The target is a thioredoxin-like fold domain-containing protein from a hydrothermal vent metagenome, and the sequence may be a single domain of it: MRVNIQLILGKQTTQSQATQNIWQSTCDDMALSLQVASTENEDGQLLVETLALRTLPALVVDSRVIAVGHPDKISATKILQSLKEKN
The binder is a nanobody, numbered straight along its chain, and this is the first baseline: QVQLVETGGGLVQAGGSLRLSCAASGRTSGIYVMAWFRQAPGTEREFVALIFRGGDTKYADSVKGRFVISRDNDKNMAYLQMNSLKSEDTAIYYCGALQQPRDPLTGRIVINIYWGQGTQVTVSS

Computed backbone of the complex, before any changes:
Amino acid sequence: MRVNIQLILGKQTTQSQATQNIWQSTCDDMALSLQVASTENEDGQLLVETLALRTLPALVVDSRVIAVGHPDKISATKILQSLKEKN
Amino acid sequence: QVQLVETGGGLVQAGGSLRLSCAASGRTSGIYVMAWFRQAPGTEREFVALIFRGGDTKYADSVKGRFVISRDNDKNMAYLQMNSLKSEDTAIYYCGALQQPRDPLTGRIVINIYWGQGTQVTVSS
Repeated sequence: MRVNIQLILGKQTTQSQATQNIWQSTCDDMALSLQVASTENEDGQLLVETLALRTLPALVVDSRVIAVGHPDKISATKILQSLKEKN
Repeated sequence: QVQLVETGGGLVQAGGSLRLSCAASGRTSGIYVMAWFRQAPGTEREFVALIFRGGDTKYADSVKGRFVISRDNDKNMAYLQMNSLKSEDTAIYYCGALQQPRDPLTGRIVINIYWGQGTQVTVSS
């Protein structure tokens, strides 16, 4: 099954890069595609306004916020496994 | 693939009005949001207004009450009516579109974002 997962980052920092790496690694492990945007450019800004995002980073699937913040690898895996099982 | 073209920019005196248009062409099915952003020299691009396909709108505080966004869904057009213009409104205005086509194999919604090349608005005193 193909799922488009969107990660929206705030300001680029060492922490936001680590979070991106965790989500990318987790998506790679499960053969899922990850799209990334940042509020440092217009794509991320439009997504924040469209989705009324209050907390970043945010993981979005089907226009719904699935997770926010900075999960570790174990938490990210559980979140994406739960998503795949409901399909 | 969606192409966005802005028109209607120009020079206008403070207190005046100007109407921007944005035309979307190409594979326009599923355009959910149309939006305006702007960028003045030496600043980051900033949100101005957006409108959902259903007609709901959102505005930046700096333009609320002065600017009105609207859209024609059948023509894939968005408009920005700019009233009571101030010198601070001088910027390049960019049209954006957020498209949510449904993946025909999975039924899931995909997000694509497109931007126009911009149109200059200059407000003189």
Every structure here is predicted, and every verdict on binding is computed from how a structure prediction model rated the interface; nothing was measured.

Q: The first step makes three swaps together: F52R in CDR2, with R102L and I111A in CDR3. How does the trio compare with the starting design?

A: It underperforms in silico, so the baseline stays. F52 rests against the target's T50, while R52 reaches T50's backbone with a side-chain hydrogen bond. Position 102 has no steady target contact before or after. I111 packs against the target's L47, but A111 makes only marginal contact with N4 and Q6. The backbone hydrogen bond from I109 to D62 also goes. Smaller alanine offers less greasy surface, but the three swaps arrive together, so none can be singled out.

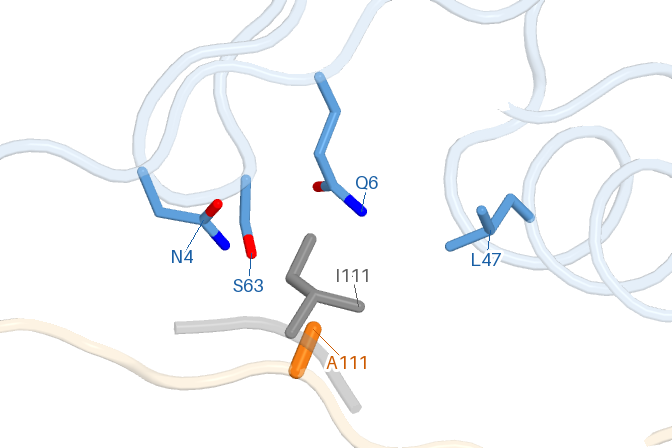
Close-up of I111A, with the old side chain gray, the new one orange, and target residues N4, Q6, L47 and S63 blue. Dashes in these pictures mark polar contacts in a single prediction; a bond that most other predictions lack is treated as absent in the text.

Q: What happens when R102L, R108Q and V110I, all in CDR3, go into the starting design?

A: The trio outperforms it in silico and becomes the new baseline. R108 had a salt bridge to the target's D62 and a hydrogen bond to N87. Q108 gives those up, and its side chain instead hydrogen-bonds to S33 and to the backbones of V3 and S33. L102 now packs on R2, I110 makes slight contact with N4 and Q35, and I109's backbone hydrogen bond moves from D62 to N4. Neutral, polar glutamine probably suits this stretch of exposed backbone, though the credit belongs to the group.

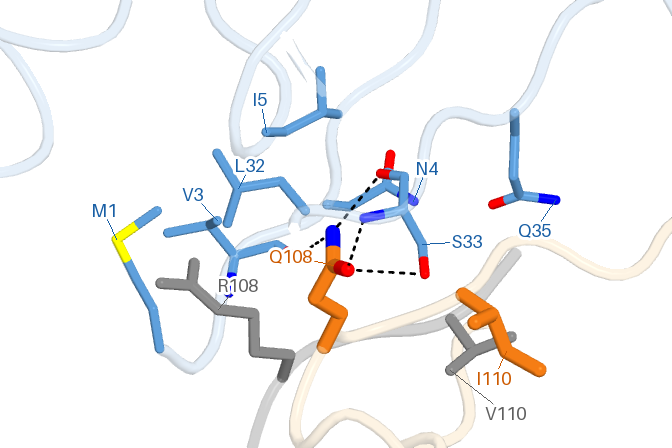
Close-up of R108Q and V110I, the old binder laid onto the new pose, with target residues M1, V3, N4, I5, L32, S33 and Q35.

Q: I111L exchanges one greasy CDR3 side chain for another of equal size. Does the baseline notice?

A: It does: the swap underperforms in silico and is dropped. I111 packs on the target's N4 and Q6, and its backbone hydrogen-bonds to Q35. L111 keeps only the Q6 contact. Nearby, L102 loses R2 and Q108 loses its hold on V3. Since size and greasiness hardly change, the different shape of leucine is the likely cause.

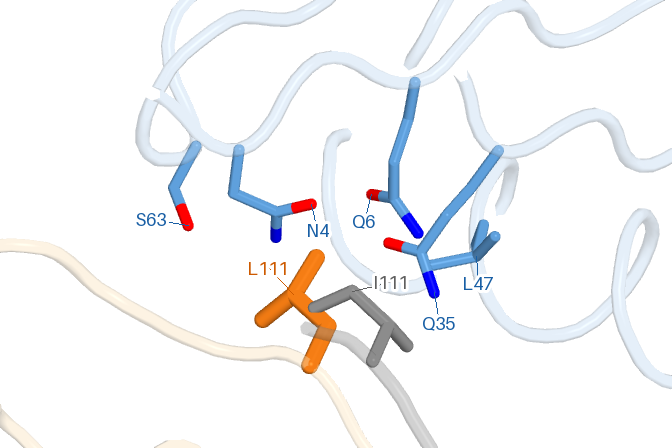
Close-up of I111L, with target residues N4, Q6, Q35, L47 and S63.

Q: Next door, I110R puts a long, charged side chain where a greasy one was. How does it fare?

A: It outperforms the baseline in silico and is carried forward. I110 only grazes the target's N4 and Q35, whereas R110 packs firmly on Q35. A long, polar side chain is probably better company for a polar glutamine, and this swap was made alone, so the gain is its own.

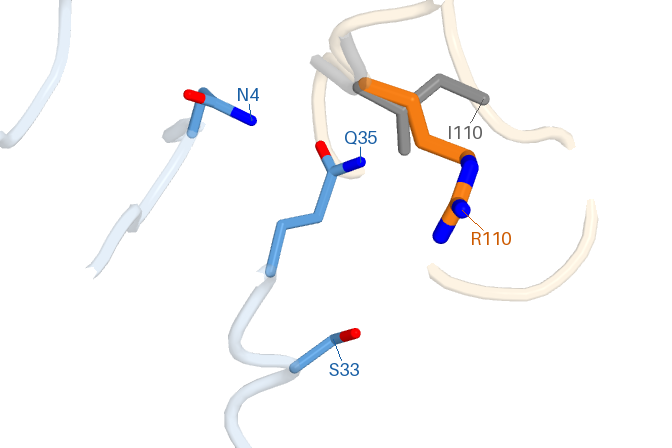
Close-up of I110R, with target residues N4, S33 and Q35.

Q: In CDR2, what does L50Y do?

A: It underperforms in silico, and L50 stays. Leucine packs on the target's E49; tyrosine touches both E49 and T50. Yet F52 loses its own contact with T50, and K58 loses its hydrogen bond to the backbone of E49. The larger ring probably crowds its neighbors, so one added contact costs two others.

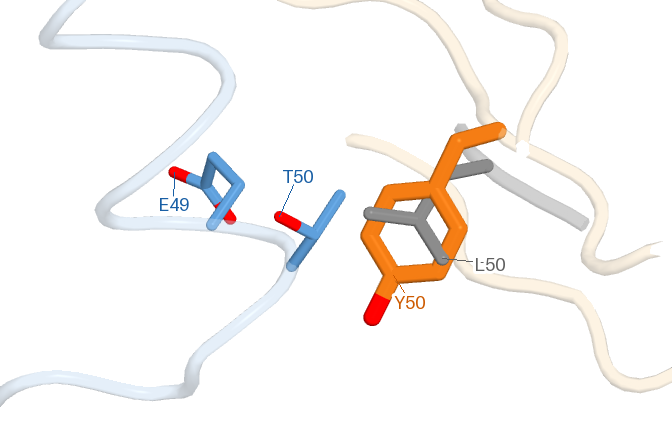
Close-up of L50Y, with target residues E49 and T50.

Q: Does I109L, in CDR3, change the picture?

A: Hardly: it performs on a par with the baseline in silico and isn't kept. I109 packs on the target's N4 and hydrogen-bonds to it through its backbone. L109 keeps that bond and adds a backbone-to-backbone one with V3, but its side chain no longer packs on N4. The backbone probably matters more here than the exact greasy side chain.

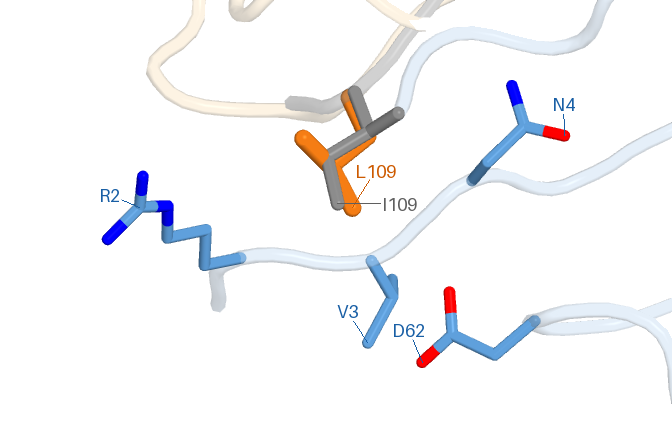
Close-up of I109L, with target residues R2, V3, N4 and D62.

Q: F52R now gets a step to itself. What does it do alone?

A: It neither outperforms nor underperforms in silico, so F52 remains. The aromatic contact with the target's T50 is exchanged for a side-chain hydrogen bond to T50's backbone, while R110 loses its packing on Q35. The greasy and polar options seem to come out roughly even at this spot.

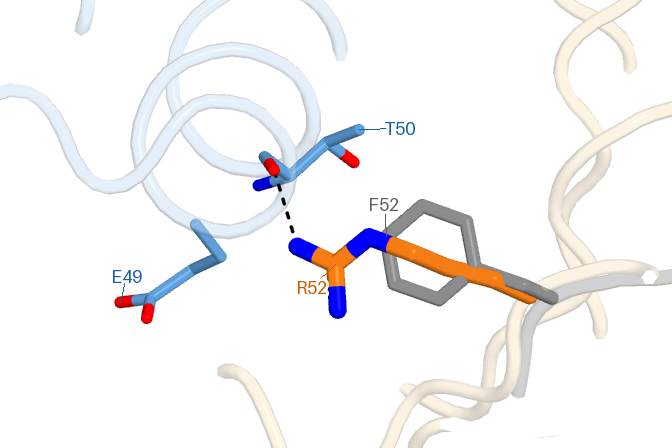
Close-up of F52R, with target residues E49 and T50.

Q: What if the small A35 in CDR1 is enlarged with A35L?

A: The swap underperforms in silico and is set aside. A35 makes marginal contact with the target's L46, and L35 packs on it properly, greasy against greasy. At the same time, R45 loses its salt bridge with E42. The extra bulk probably disturbs the surroundings by more than the new contact repays.

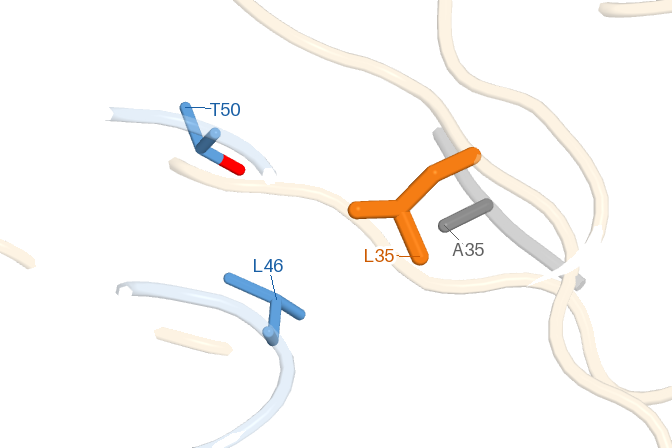
Close-up of A35L, with target residues L46 and T50.

Q: Three CDR3 swaps come next: L98P, R110P and I113F. What do they do as a set?

A: They underperform in silico by a wide margin, and the baseline holds. In it, L98 packs on the target's L46 and T50, R110 on Q35, and I113 on D43, L46 and L47. With the swaps, the model can't place the binder reliably, so there are no new contacts to interpret. Proline stiffens a backbone, which may upset the loop, but the set can't be untangled.

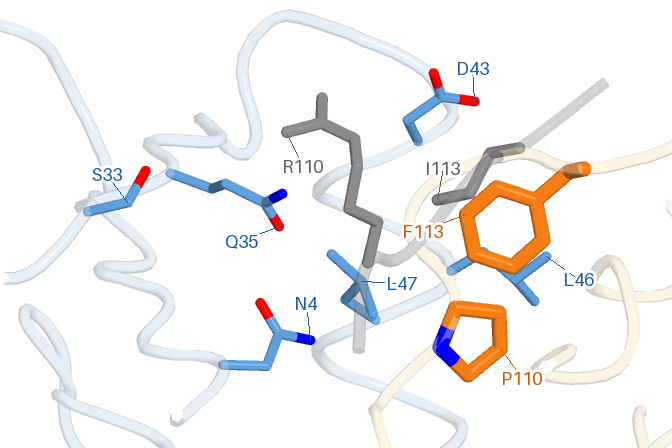
Close-up of R110P and I113F, with target residues N4, S33, Q35, D43, L46 and L47.

Q: Q100M trades a polar CDR3 side chain for a greasy one. With what result?

A: It outperforms the baseline in silico and is carried forward. Q100 has only a faint contact with the target's S63, and M100 has no steady contact at all. The changes are nearby: I109 now also packs on R2, and I111 shifts from Q6 to L47. Methionine's own contacts don't explain the gain; perhaps little was lost in giving up a poorly used polar group.

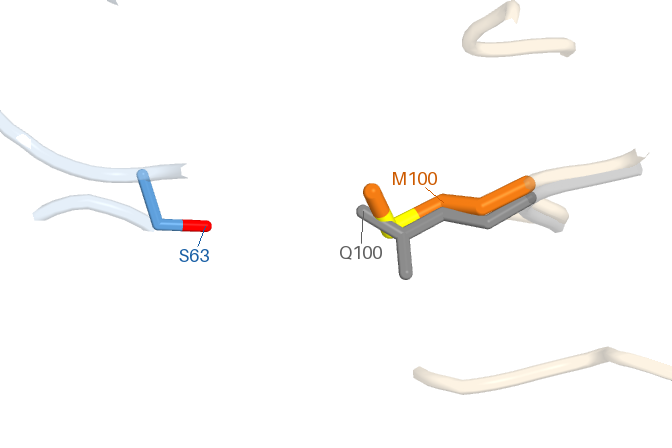
Close-up of Q100M, with target residue S63.

Q: R110S shortens the side chain at 110. Can serine do the job?

A: No, it underperforms in silico by a wide margin, and R110 stays. Arginine packs on the target's Q35, while serine just brushes N4. Q108 also loses its hydrogen bond to S33's backbone, and I109 loses R2. L98 gains contacts with L46 and T50, evidently without making up the difference. Serine is polar too, so length is probably what it lacks.

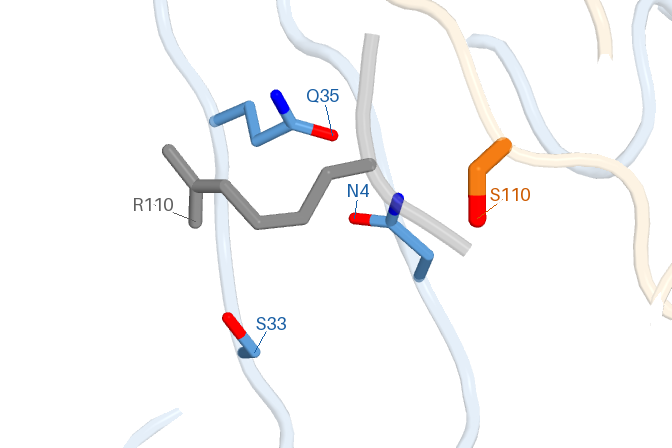
Close-up of R110S, with target residues N4, S33 and Q35.

Q: What comes of combining G54D in CDR2 with P101L and I111A in CDR3?

A: The combination outperforms the baseline in silico and replaces it. Positions 54 and 101 have no steady target contact before or after. A111 gives up I111's packing on the target's N4 and L47 but keeps the backbone hydrogen bond to Q35. Around it, L98 picks up L47, M100 packs on N4 and I109 on V3, while R45 loses its salt bridge with E42. The smaller alanine may leave its neighbors room, but the gain belongs to all three swaps.

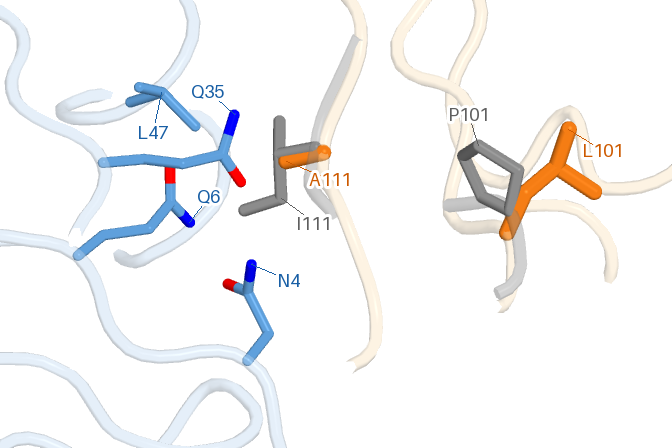
Close-up of P101L and I111A, with target residues N4, Q6, Q35 and L47.

Q: V33I, in CDR1, adds a single carbon. Does that matter?

A: A great deal: it underperforms in silico by a wide margin, and V33 stays. Valine barely meets the target's T50, and isoleucine packs on it. R45 regains its salt bridge with E42, but F52 loses T50 and I109 loses V3. There is probably little spare room here, though the contacts alone hardly account for so large a drop.

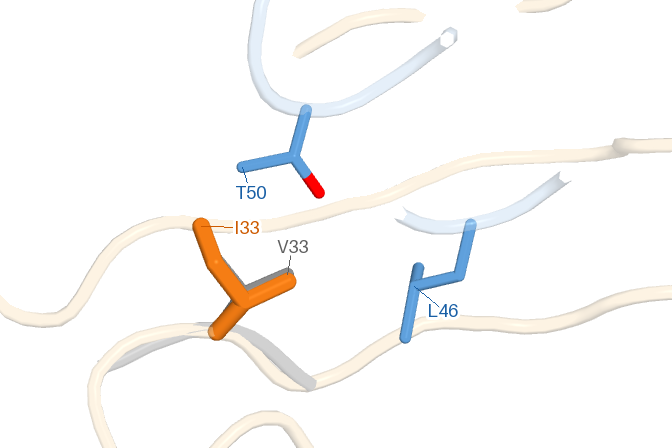
Close-up of V33I, with target residues L46 and T50.

Q: I109N replaces a greasy CDR3 side chain with a polar one. What then?

A: In silico it draws level with the baseline, and I109 is kept. Isoleucine packs on the target's R2, V3 and N4. Asparagine keeps N4 and hydrogen-bonds to R2 instead, and the backbone bonds to V3 and N4 survive. Those shared bonds probably explain why the side chain can change so much at so little cost.

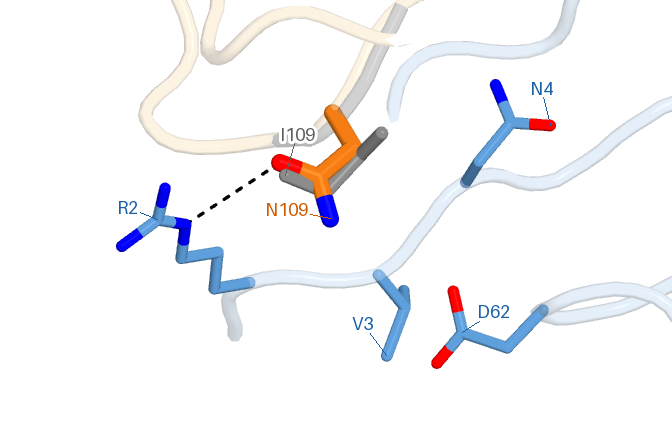
Close-up of I109N, with target residues R2, V3, N4 and D62.

Q: What about V33T, which keeps valine's size but adds polarity?

A: It underperforms in silico and isn't kept. T33 packs on the target's T50, where V33 scarcely reaches, and Y32 joins in. More contact with a lower verdict means the contacts don't explain the result; the added polarity may be unwelcome here.

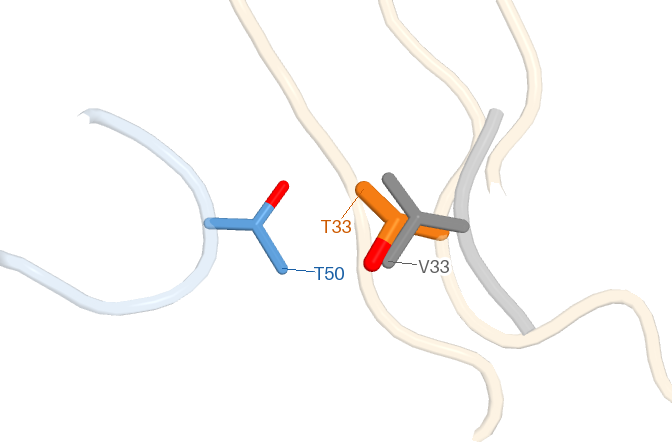
Close-up of V33T, with target residue T50.

Q: How do L102W, R110H and I113T, all in CDR3, perform together?

A: They underperform in silico, and the baseline stands. W102 still packs on the target's R2, and H110 on Q35. I113 packs on D43, L46 and L47; T113 hydrogen-bonds to D43 but loses both leucines. I109 also loses V3. The smaller, more polar threonine is a plausible weak point, but the swaps weren't separated.

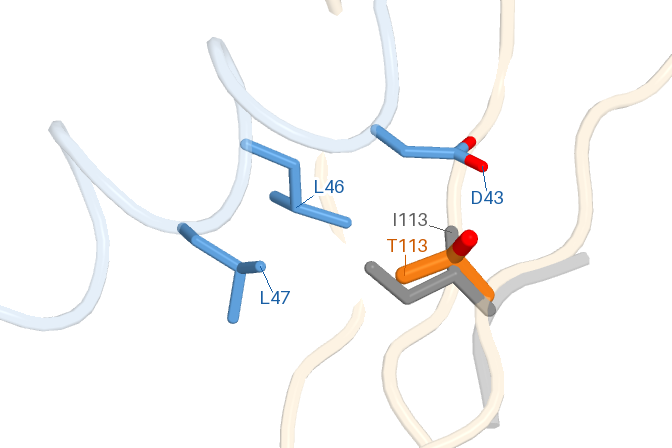
Close-up of I113T, with target residues D43, L46 and L47.

Q: Now V33T returns, joined by T106R and A111P in CDR3. What is the effect?

A: The trio underperforms in silico by a wide margin and is discarded. In the baseline, V33 and T106 have only slight contact with the target's T50 and S33, and A111's backbone hydrogen-bonds to Q35. The model offers no trustworthy placement for the new version. Proline at 111 could disturb that backbone bond, but its share of the loss is unknown.

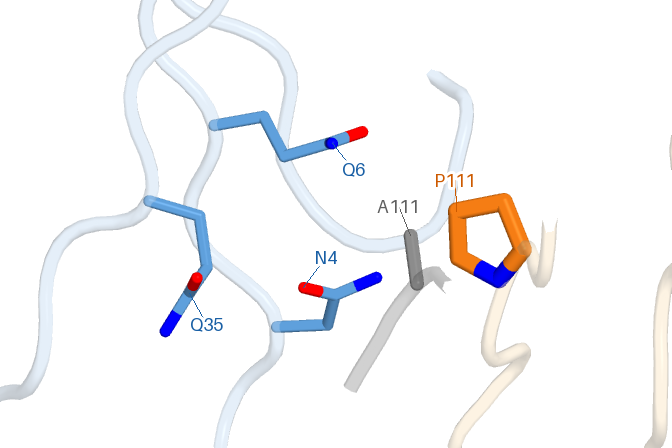
Close-up of A111P, with target residues N4, Q6 and Q35.

Q: And A35M in CDR1, L50Q in CDR2 and L102Q in CDR3, all at once?

A: They underperform in silico by a wide margin, so the baseline is unchanged. There, A35 lightly touches the target's L46, L50 packs on E49 and L102 on R2. Again the new binder has no dependable pose. Two greasy contacts become polar and a small residue becomes large, any of which could hurt; the step can't say which.

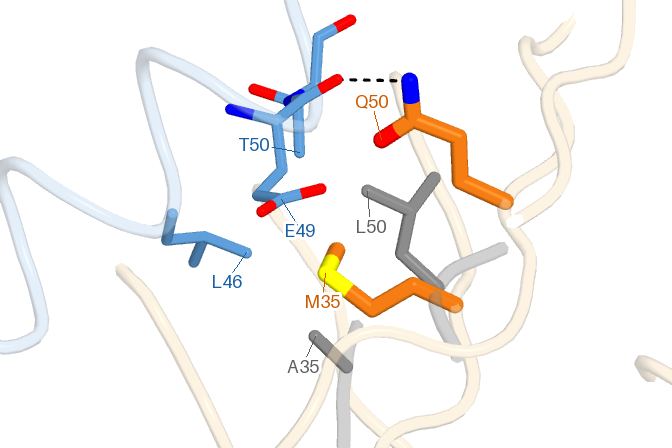
Close-up of A35M and L50Q, with target residues L46, E49 and T50.

The best design overall is therefore the baseline set by G54D, P101L and I111A, which also carries R102L, R108Q, V110R and Q100M. It outperforms the starting design in silico by a wide margin: QVQLVETGGGLVQAGGSLRLSCAASGRTSGIYVMAWFRQAPGTEREFVALIFRDGDTKYADSVKGRFVISRDNDKNMAYLQMNSLKSEDTAIYYCGALQMLLDPLTGQIRANIYWGQGTQVTVSS

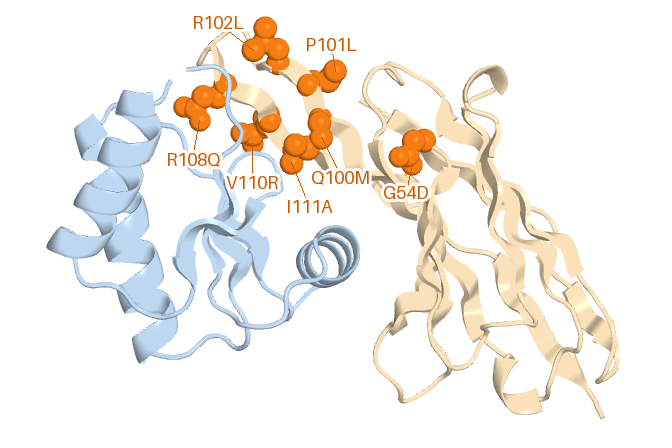
The whole final complex, target pale blue and binder pale orange, with side chains that differ from the start as orange spheres.

So what does this target want from a binder? The predictions favor a CDR3 that runs along the target's R2 to N4 and S33 to Q35. Position 110 wants a long, polar side chain for Q35: arginine beats isoleucine, and serine falls far short. Position 109 tolerates isoleucine, leucine or asparagine, provided its backbone bonds to the target remain. At 108, glutamine suits S33, though it arrived with other swaps. At 111, leucine does poorly, while alanine appears in one losing trio and one winning one, so its value seems to depend on its surroundings. Methionine is favored at 100.

Elsewhere, the model prefers leucine at 50 beside E49, and accepts phenylalanine or arginine at 52 beside T50. Isoleucine at 113 meets L46 and L47, and both replacements sat in losing sets. K58, with its salt bridge to E49, and W115, against E42 and L46, were never varied, so their importance is only inferred.

What to avoid, on these predictions, is extra bulk at 33 and 35, added polarity at 33, and a short side chain at 110. Prolines placed at 98, 110 or 111 appeared only in sets that did far worse, a reason for caution rather than proof.